A proline on a strand of the target, with a second proline just around the corner in a loop, was the landmark of this site. Its ring offered a small nonpolar surface, and beside it lay a glycine, isoleucines, exposed backbone and a stretch rich in alanine. The target was the UPF0235 protein EA379_00945 from Planctomycetota, and the binder was a helical miniprotein of 84 residues.

The target sequence was: MTTIIEPQPDGAILLRVKAVPGARRDAIAGPLGDRLKVRVSAPPEGGRANAAICAMVAAALGVRQRDVEVVSGRSAPEKSLRVRGAPADAAARLGV

The starting binder was: SKSAIRKRIRRLIRAIARITRKLRRSKNKRTRRYLVRSLTFSLIFLRVISRKNRGALSRRLKRRVRRVETEAIKAIRRARRQNQ

Backbone model:
Amino acid sequence: MTTIIEPQPDGAILLRVKAVPGARRDAIAGPLGDRLKVRVSAPPEGGRANAAICAMVAAALGVRQRDVEVVSGRSAPEKSLRVRGAPADAAARLGV
Amino acid sequence: SKSAIRKRIRRLIRAIARITRKLRRSKNKRTRRYLVRSLTFSLIFLRVISRKNRGALSRRLKRRVRRVETEAIKAIRRARRQNQ
Repeated sequence: MTTIIEPQPDGAILLRVKAVPGARRDAIAGPLGDRLKVRVSAPPEGGRANAAICAMVAAALGVRQRDVEVVSGRSAPEKSLRVRGAPADAAARLGV
Repeated sequence: SKSAIRKRIRRLIRAIARITRKLRRSKNKRTRRYLVRSLTFSLIFLRVISRKNRGALSRRLKRRVRRVETEAIKAIRRARRQNQ
């Protein structure tokens, strides 16, 4: 069982991602080891990438962007996100 | 908040029931596998929240959690036999 997505006791999920630079379009690209690969046009170390990743995840899960926050790795390509209000089928929606 | 947690649990119960019904009606192996994965994650989700917040759950809500888990597990077992 992968740890890409982990339910939390307070009802949120933690989602482990790997931001990969150089994409023409931002996209969720599926599992890569213990992380969800996300392609971003912005540099992975910067705030624009963080905002784009949160927006992509929020859209995929049907939650508001403010419900997705980077809780670690804000300046690194390996990031952890906390998602509030994620649907029961969150893993399936993300392809994990 | 206890109220927010109960609301979250009720949403999960309804979603799990919906996925269980879809799994029971599924006609092909690929759809059954997809729904089994989705339902399995949803059950883990419900278990984590409900166990850590047991004190916030009424006796009626605890009963609903057990009922929906039982029906989902039954549907998963049936689907896995159908896929073999």

Every structure and every effect on binding described here came from prediction, so take them as plausible guesses that no experiment has checked.

At the start, the binder's second helix laid F41, I44, F45 and V48 around that landmark, the target's P7. Its first helix reached the target's D10, G11 and the loop from G85 to A88. Each mutant was built on the running best, initially this starting design.

The first mutant, R11->I, A15->L and F41->L, was predicted to reduce affinity sharply compared with the running best. No reliable binding pose emerged. On the binder's first helix, R11 had made no steady contact and A15 had only grazed the target's A88, whereas F41 had rested against the target's I5, P7 and A91. Losing that ring was the natural suspect, although the swaps came together and could not be separated.

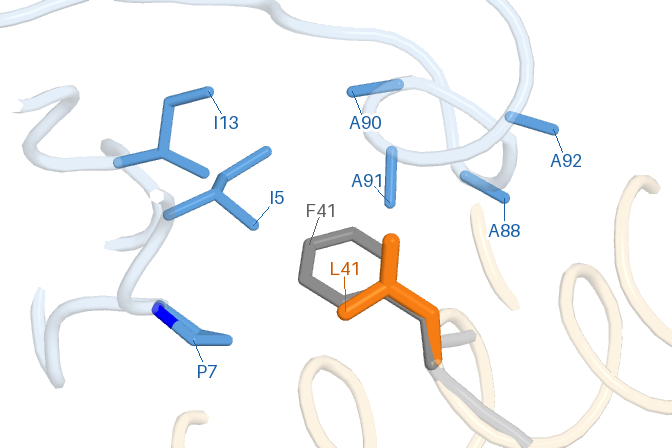
F41->L laid onto the earlier pose near the target's I5, P7 and A91, with the old side chain gray, the new one orange and target residues blue. These views use one predicted model apiece and draw its polar contacts as dashes; the discussion ignores those that don't recur across predictions.

Carrying I44->K, the modelled complex appeared more stable than the running best. Lysine lay against the target's P7 just as isoleucine had, since its long carbon stem can cover a nonpolar surface while the charge stays in water. Elsewhere, the binder's R37 lost a hydrogen bond to the backbone of the target's V96. These contacts did not explain the gain, but K44 was carried forward.

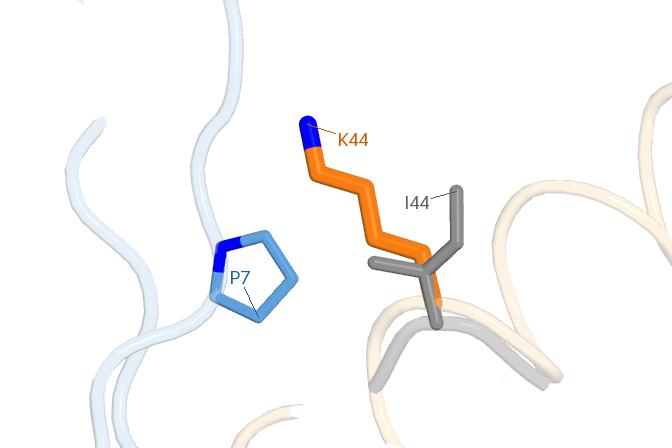
I44->K beside the target's P7.

The binder was next changed by F45->S, and what followed for predicted binding was impairment. Phenylalanine had spanned the target's P7, G11 and I13, while serine reached only P7. Other contacts shifted, including a new hydrogen bond from the binder's Y34 to the target's D89, but did not make up the difference. Presumably serine was too small and polar to cover this patch, so F45 stayed.

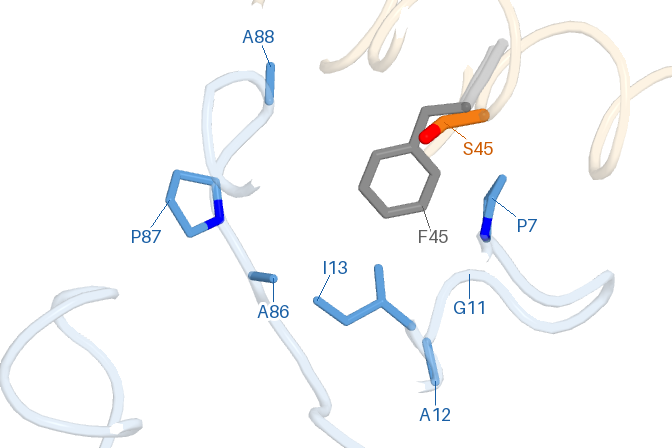
F45->S near the target's P7, G11 and I13.

For R8->L with I49->V, the computed result was a large gain in binding over the running best. The binder's R8 had hydrogen-bonded to the backbone of the target's G11 and A86, and leucine simply leaned on G11. At position 49, valine only brushed the G11 that isoleucine had pressed against, while the binder's F45 gained contact with the target's A88. Smaller side chains may have let the helices settle better, though the contacts hardly accounted for so large a gain. Both swaps joined the running best.

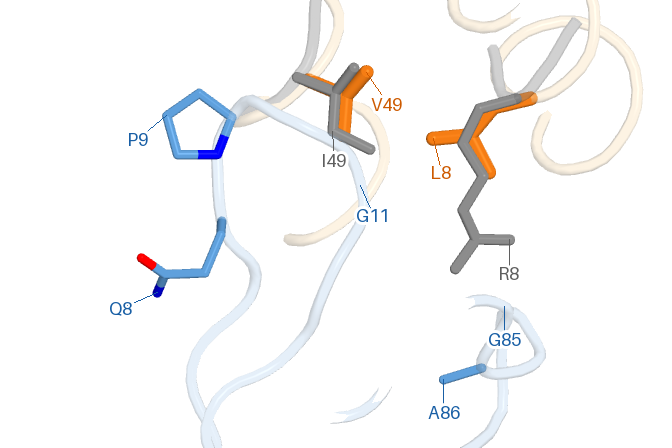
R8->L and I49->V around the target's Q8, P9, G11 and A86.

The combination of L8->E, F45->D and K52->R was predicted to reduce affinity severely, and it gave no trustworthy pose. The binder's L8 had covered the target's G11, F45 had covered P7, G11, I13 and A88, and K52 had lain on P9. Carboxylates are costly to pull out of water, so placing them on largely nonpolar surface was a likely cause.

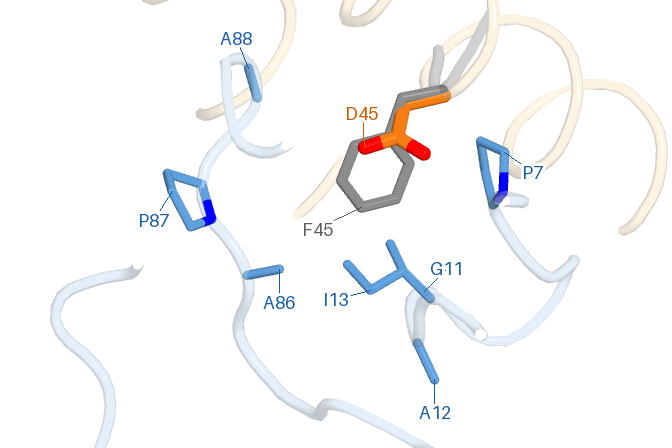
F45->D laid onto the earlier pose, near the target's P7, G11, I13 and A88.

With F41->L and V48->T, the predicted complex appeared far less stable than the running best, again without a dependable pose. Both binder residues had touched the target's P7, with F41 extending to I5 and A91, and V48 to Q8 and P9. Leucine lacks the flat ring, and threonine puts a hydroxyl where valine has a methyl. Either could have loosened the cover over the proline.

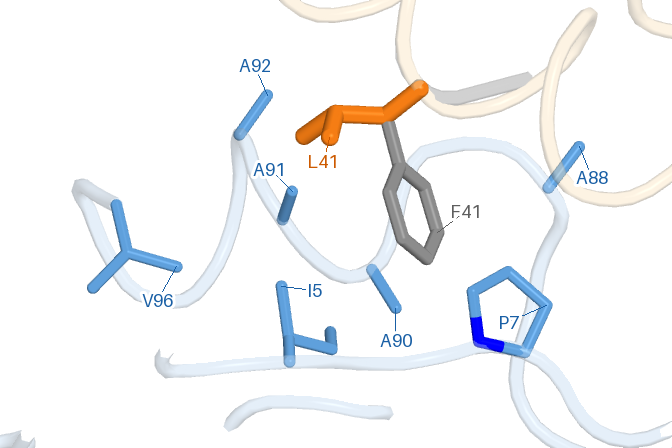
F41->L laid onto the earlier pose, among the target's I5, P7 and A91.

Then came R11->E, K44->E and K52->R, and modelled binding was impaired. In the running best, the binder's R11 had by now formed a hydrogen bond to the backbone of the target's A86, which glutamate did not keep. Binder residue 44 left the target's P7 for M1, and the binder's V48 lost P7 too, while R52 lay on P9 as lysine had. The charge reversals looked more suspicious than the conservative swap.

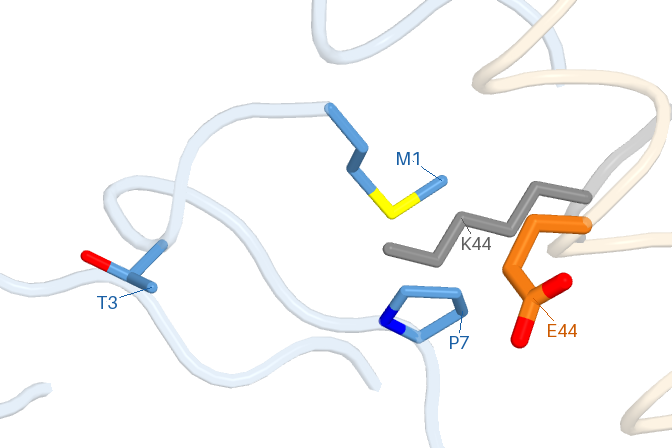
K44->E with the target's M1, T3 and P7.

Binding was examined for R11->K with F41->M, and the prediction was a heavy loss relative to the running best. There was no credible pose to inspect. The binder had given up arginine's bond to the target's A86 and the ring lying on I5, P7 and A91. Lysine keeps the charge and methionine the greasiness, so shape may have mattered at one or both positions.

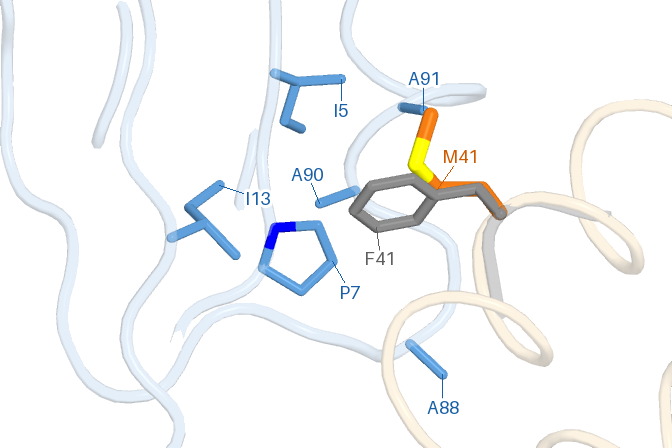
F41->M laid onto the earlier pose, near the target's I5, P7 and A91.

R11->Y together with S38->H was predicted to lower affinity greatly, and the binder moved to a different pose. Its Y11, in place of the arginine bonded to the target's A86, now lay against V20 and R39 and hydrogen-bonded to the backbone of A23. Its H38 met the target's P43, whereas serine had skimmed A88, D89 and A92. Perhaps the rings fitted poorly in the original pose, and new contacts elsewhere did not compensate.

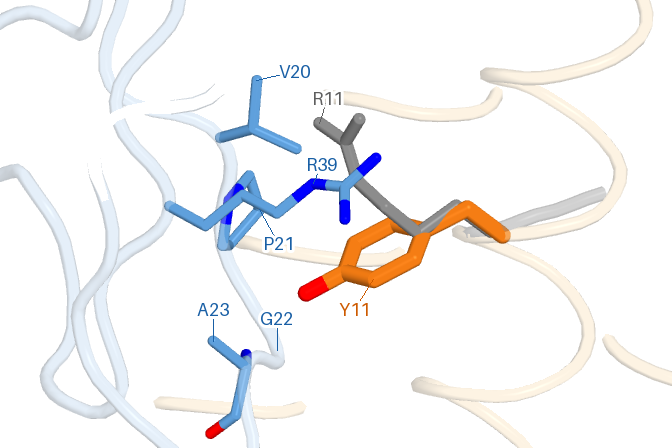
R11->Y with the old binder laid onto the new pose, near the target's V20, A23 and R39.

Carrying A15->E, F45->Y and K52->G, the complex appeared more stable than the running best in the prediction. The binder's Y45 kept a ring on the target's P7, I13 and A88, extended to A86 and P87, and hydrogen-bonded to the backbone of G11 and A86. Tyrosine suits such a spot, where nonpolar surface borders exposed backbone. The binder's E15 rested on the target's A88 and bonded to its backbone, where alanine had hardly reached, while G52 gave up most of lysine's contact with P9. The added hydrogen bonds plausibly helped, and all three swaps were kept.

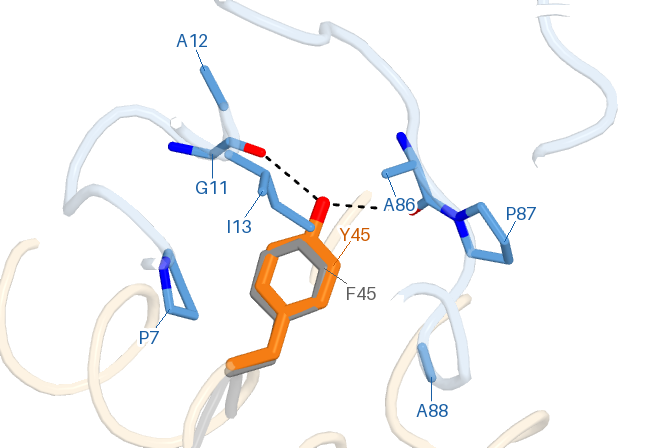
F45->Y among the target's P7, G11, I13, A86, P87 and A88.

When the binder was changed by F41->M, V48->K and N53->M, predicted binding was badly impaired and no convincing pose remained. This removed the ring from the target's I5, P7, I13 and A91, and put a charge where valine had covered P7 through P9. It also removed the asparagine, in a binder loop, that had bonded to the backbone of the target's P9. Any of these could have contributed.

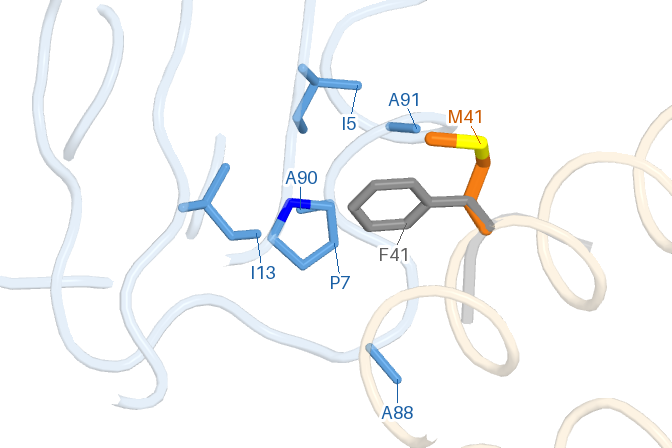
F41->M laid onto the earlier pose, beside the target's I5, P7, I13 and A91.

For R11->E, K44->Q and Y45->L, the computed result was a steep loss relative to the running best, with the pose left uncertain. The binder's K44 had by this stage formed a salt bridge with the target's E6, which neutral glutamine cannot make. Leucine could not supply tyrosine's bonds to the target's G11 and A86, nor glutamate replace arginine's bond to A86. Several polar anchors were probably lost at once.

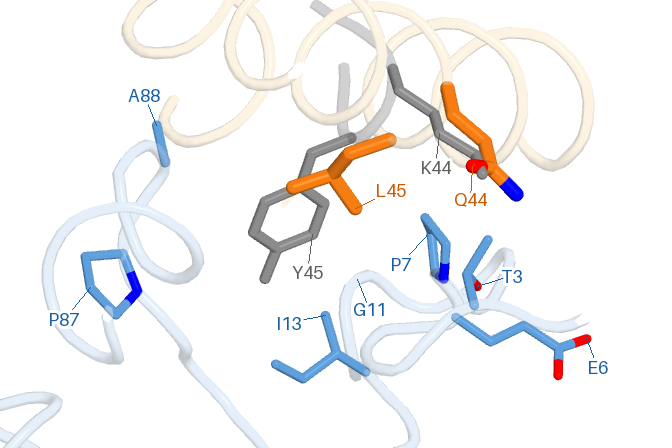
Y45->L and K44->Q near the target's E6, P7, G11 and I13.

R37->V on its own was predicted to preserve affinity. At this position on the binder's second helix, arginine and valine alike made only glancing contact with the target's V96. Apparently the charge contributed little here, and the running best stayed as it was.

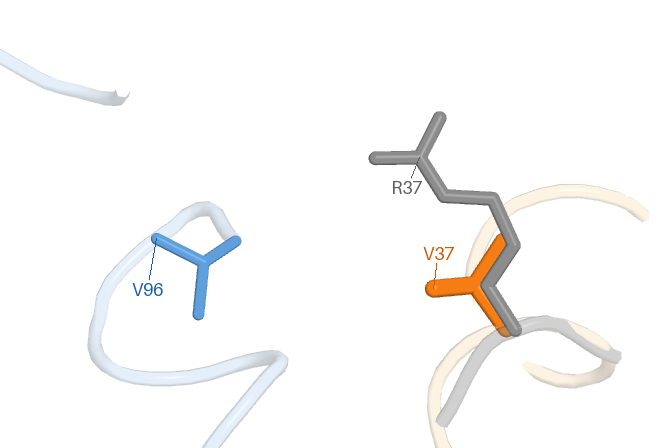
R37->V next to the target's V96.

With I5->R, L8->A, S42->M and V48->I, the modelled complex appeared less stable than the running best. The binder's R5 and A8 largely let go of the target's D10 and G11, respectively. Its M42 still touched the target's A88 but lacked serine's backbone hydrogen bond, and E15 lost its own bond to A88 and sat near the like-charged D89. The binder's I48 kept valine's contacts with P7 through P9, so the trouble more likely lay elsewhere.

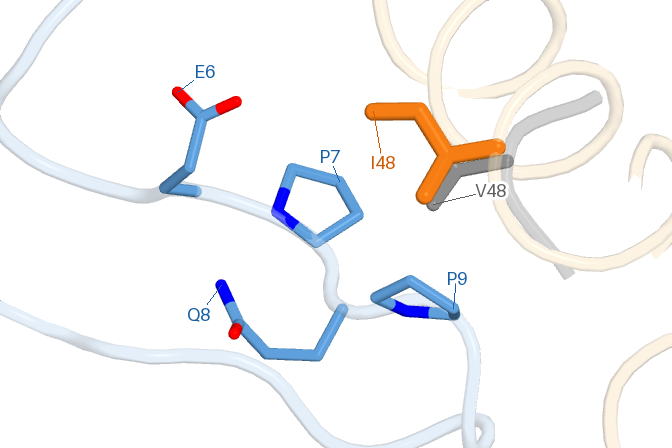
V48->I beside the target's P7, Q8 and P9.

The binder was changed by F41->I alone, and what followed was severe impairment of predicted binding. Phenylalanine had bridged the target's I5, P7, I13 and A91, while isoleucine held only A91. Here the position was isolated, and a nonpolar side chain was not enough. The ring's breadth seemed necessary to reach both the target's strands and its helix, which also fitted the earlier losses with leucine and methionine.

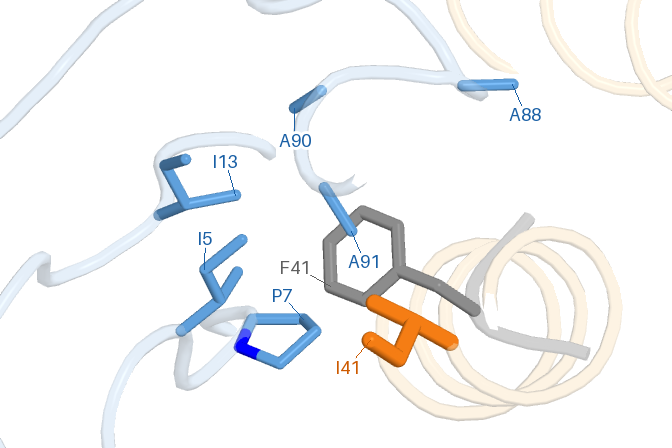
F41->I among the target's I5, P7, I13 and A91.

For the R11->K and S38->L variant, the prediction was a large loss of binding relative to the running best. The binder's K11 bonded to the backbone of the target's G85 instead of A86. Its L38 pressed on the target's D89, which serine had only brushed. A greasy group against a carboxylate may have been costly, but these modest changes did not clearly explain the size of the drop.

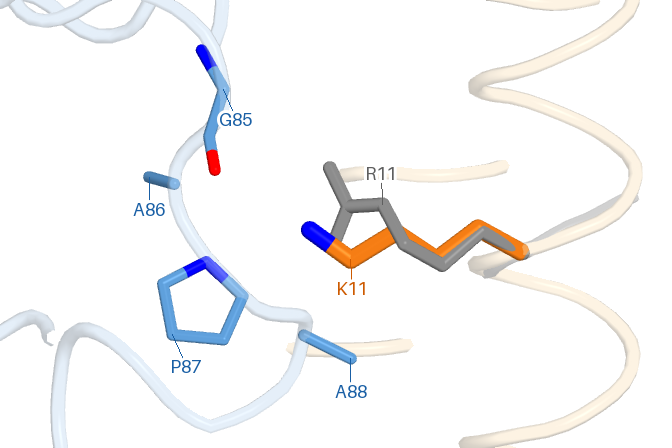
R11->K along the target's G85, A86, P87 and A88.

The set L8->T, R37->F, S42->G and Q82->D was predicted to enhance affinity. The binder's F37 lay on the target's A92 and V96, nonpolar surface that arginine had scarcely used. Its G42 replaced serine's contacts with a backbone-to-backbone hydrogen bond to the target's A88, suggesting a close approach. Binder T8 touched G11 more lightly than leucine had, and position 82, on the third helix, made no steady contact before or after. The binder's E15 and Y45 lost some packing around A88. No single swap could claim the gain, and all four entered the running best.

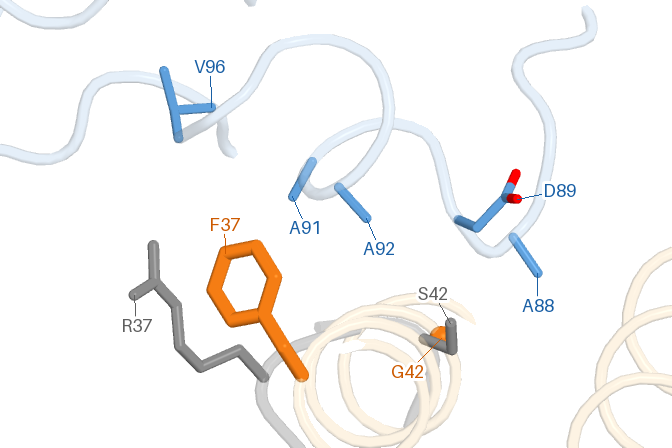
R37->F and S42->G near the target's A88, A92 and V96.

Carrying R11->W, I19->R and Y34->D, the predicted complex appeared far less stable than the running best. The binder's W11 lost arginine's hold on the target's G85 and A86, and D34 abandoned the A92 that tyrosine had covered. Its R19, replacing an isoleucine that grazed the target's D89, formed a salt bridge there but also approached the positive R93. The binder's E15 and G42 both lost their bonds to A88. The salt bridge apparently could not repay those losses.

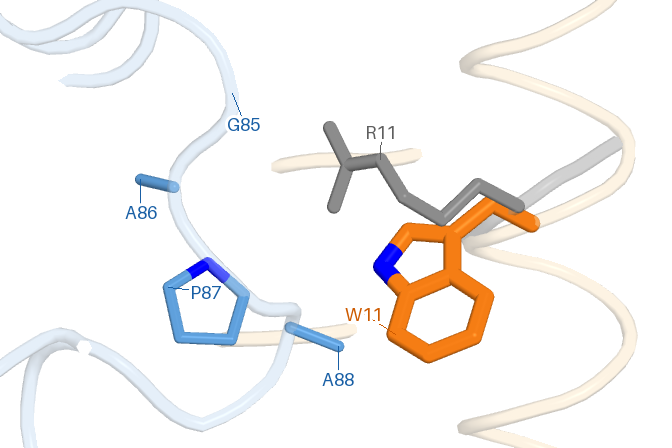
R11->W beside the target's G85, A86, P87 and A88.

The best design overall was therefore the one completed by L8->T, R37->F, S42->G and Q82->D, which also retained E15, K44, Y45, V49 and G52. It was predicted to bind far better than the start, with a confidently modelled interface.

Its sequence was: SKSAIRKTIRRLIREIARITRKLRRSKNKRTRRYLVFSLTFGLKYLRVVSRGNRGALSRRLKRRVRRVETEAIKAIRRARRDNQ

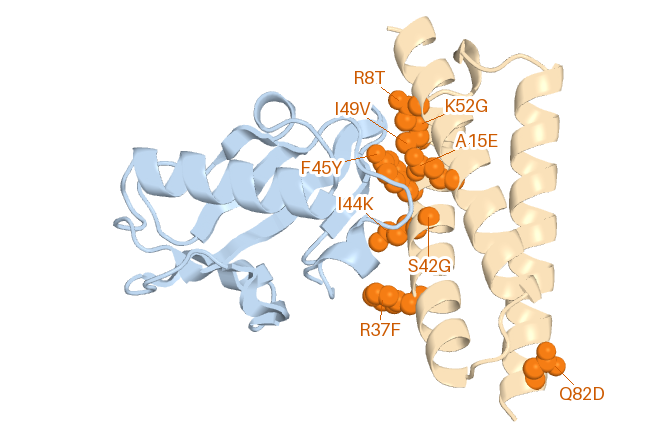
The whole final complex, with the target pale blue, the binder pale orange and side chains that differ from the start as orange spheres.

So what did this target want? Above all, the predictions favored aromatic rings at binder positions 41 and 45, flanking the target's P7. Phenylalanine at 41 reached from I5 to A91, and tyrosine at 45 combined nonpolar cover with bonds to the backbone of G11 and A86. Around them, the predictions favored lysine at 44, lying on P7 and pairing with E6, and valine at 48 along P7 through P9.

Exposed target backbone supplied the other anchors, with the binder's R11 bonding to A86, E15 and G42 to A88, and N53 to P9. The binder's Y34 and F37 covered the edge at the target's A92. Most of these preferences were less certain, because the swaps came in groups.

The predictions argued against losing the ring at binder position 41 or 45. More tentatively, they argued against replacing R11, enlarging residue 38 or 42, making residue 48 polar, or putting an acid at 44. What they favored was broad, close cover of a mostly nonpolar patch, with hydrogen bonds to the backbone around it.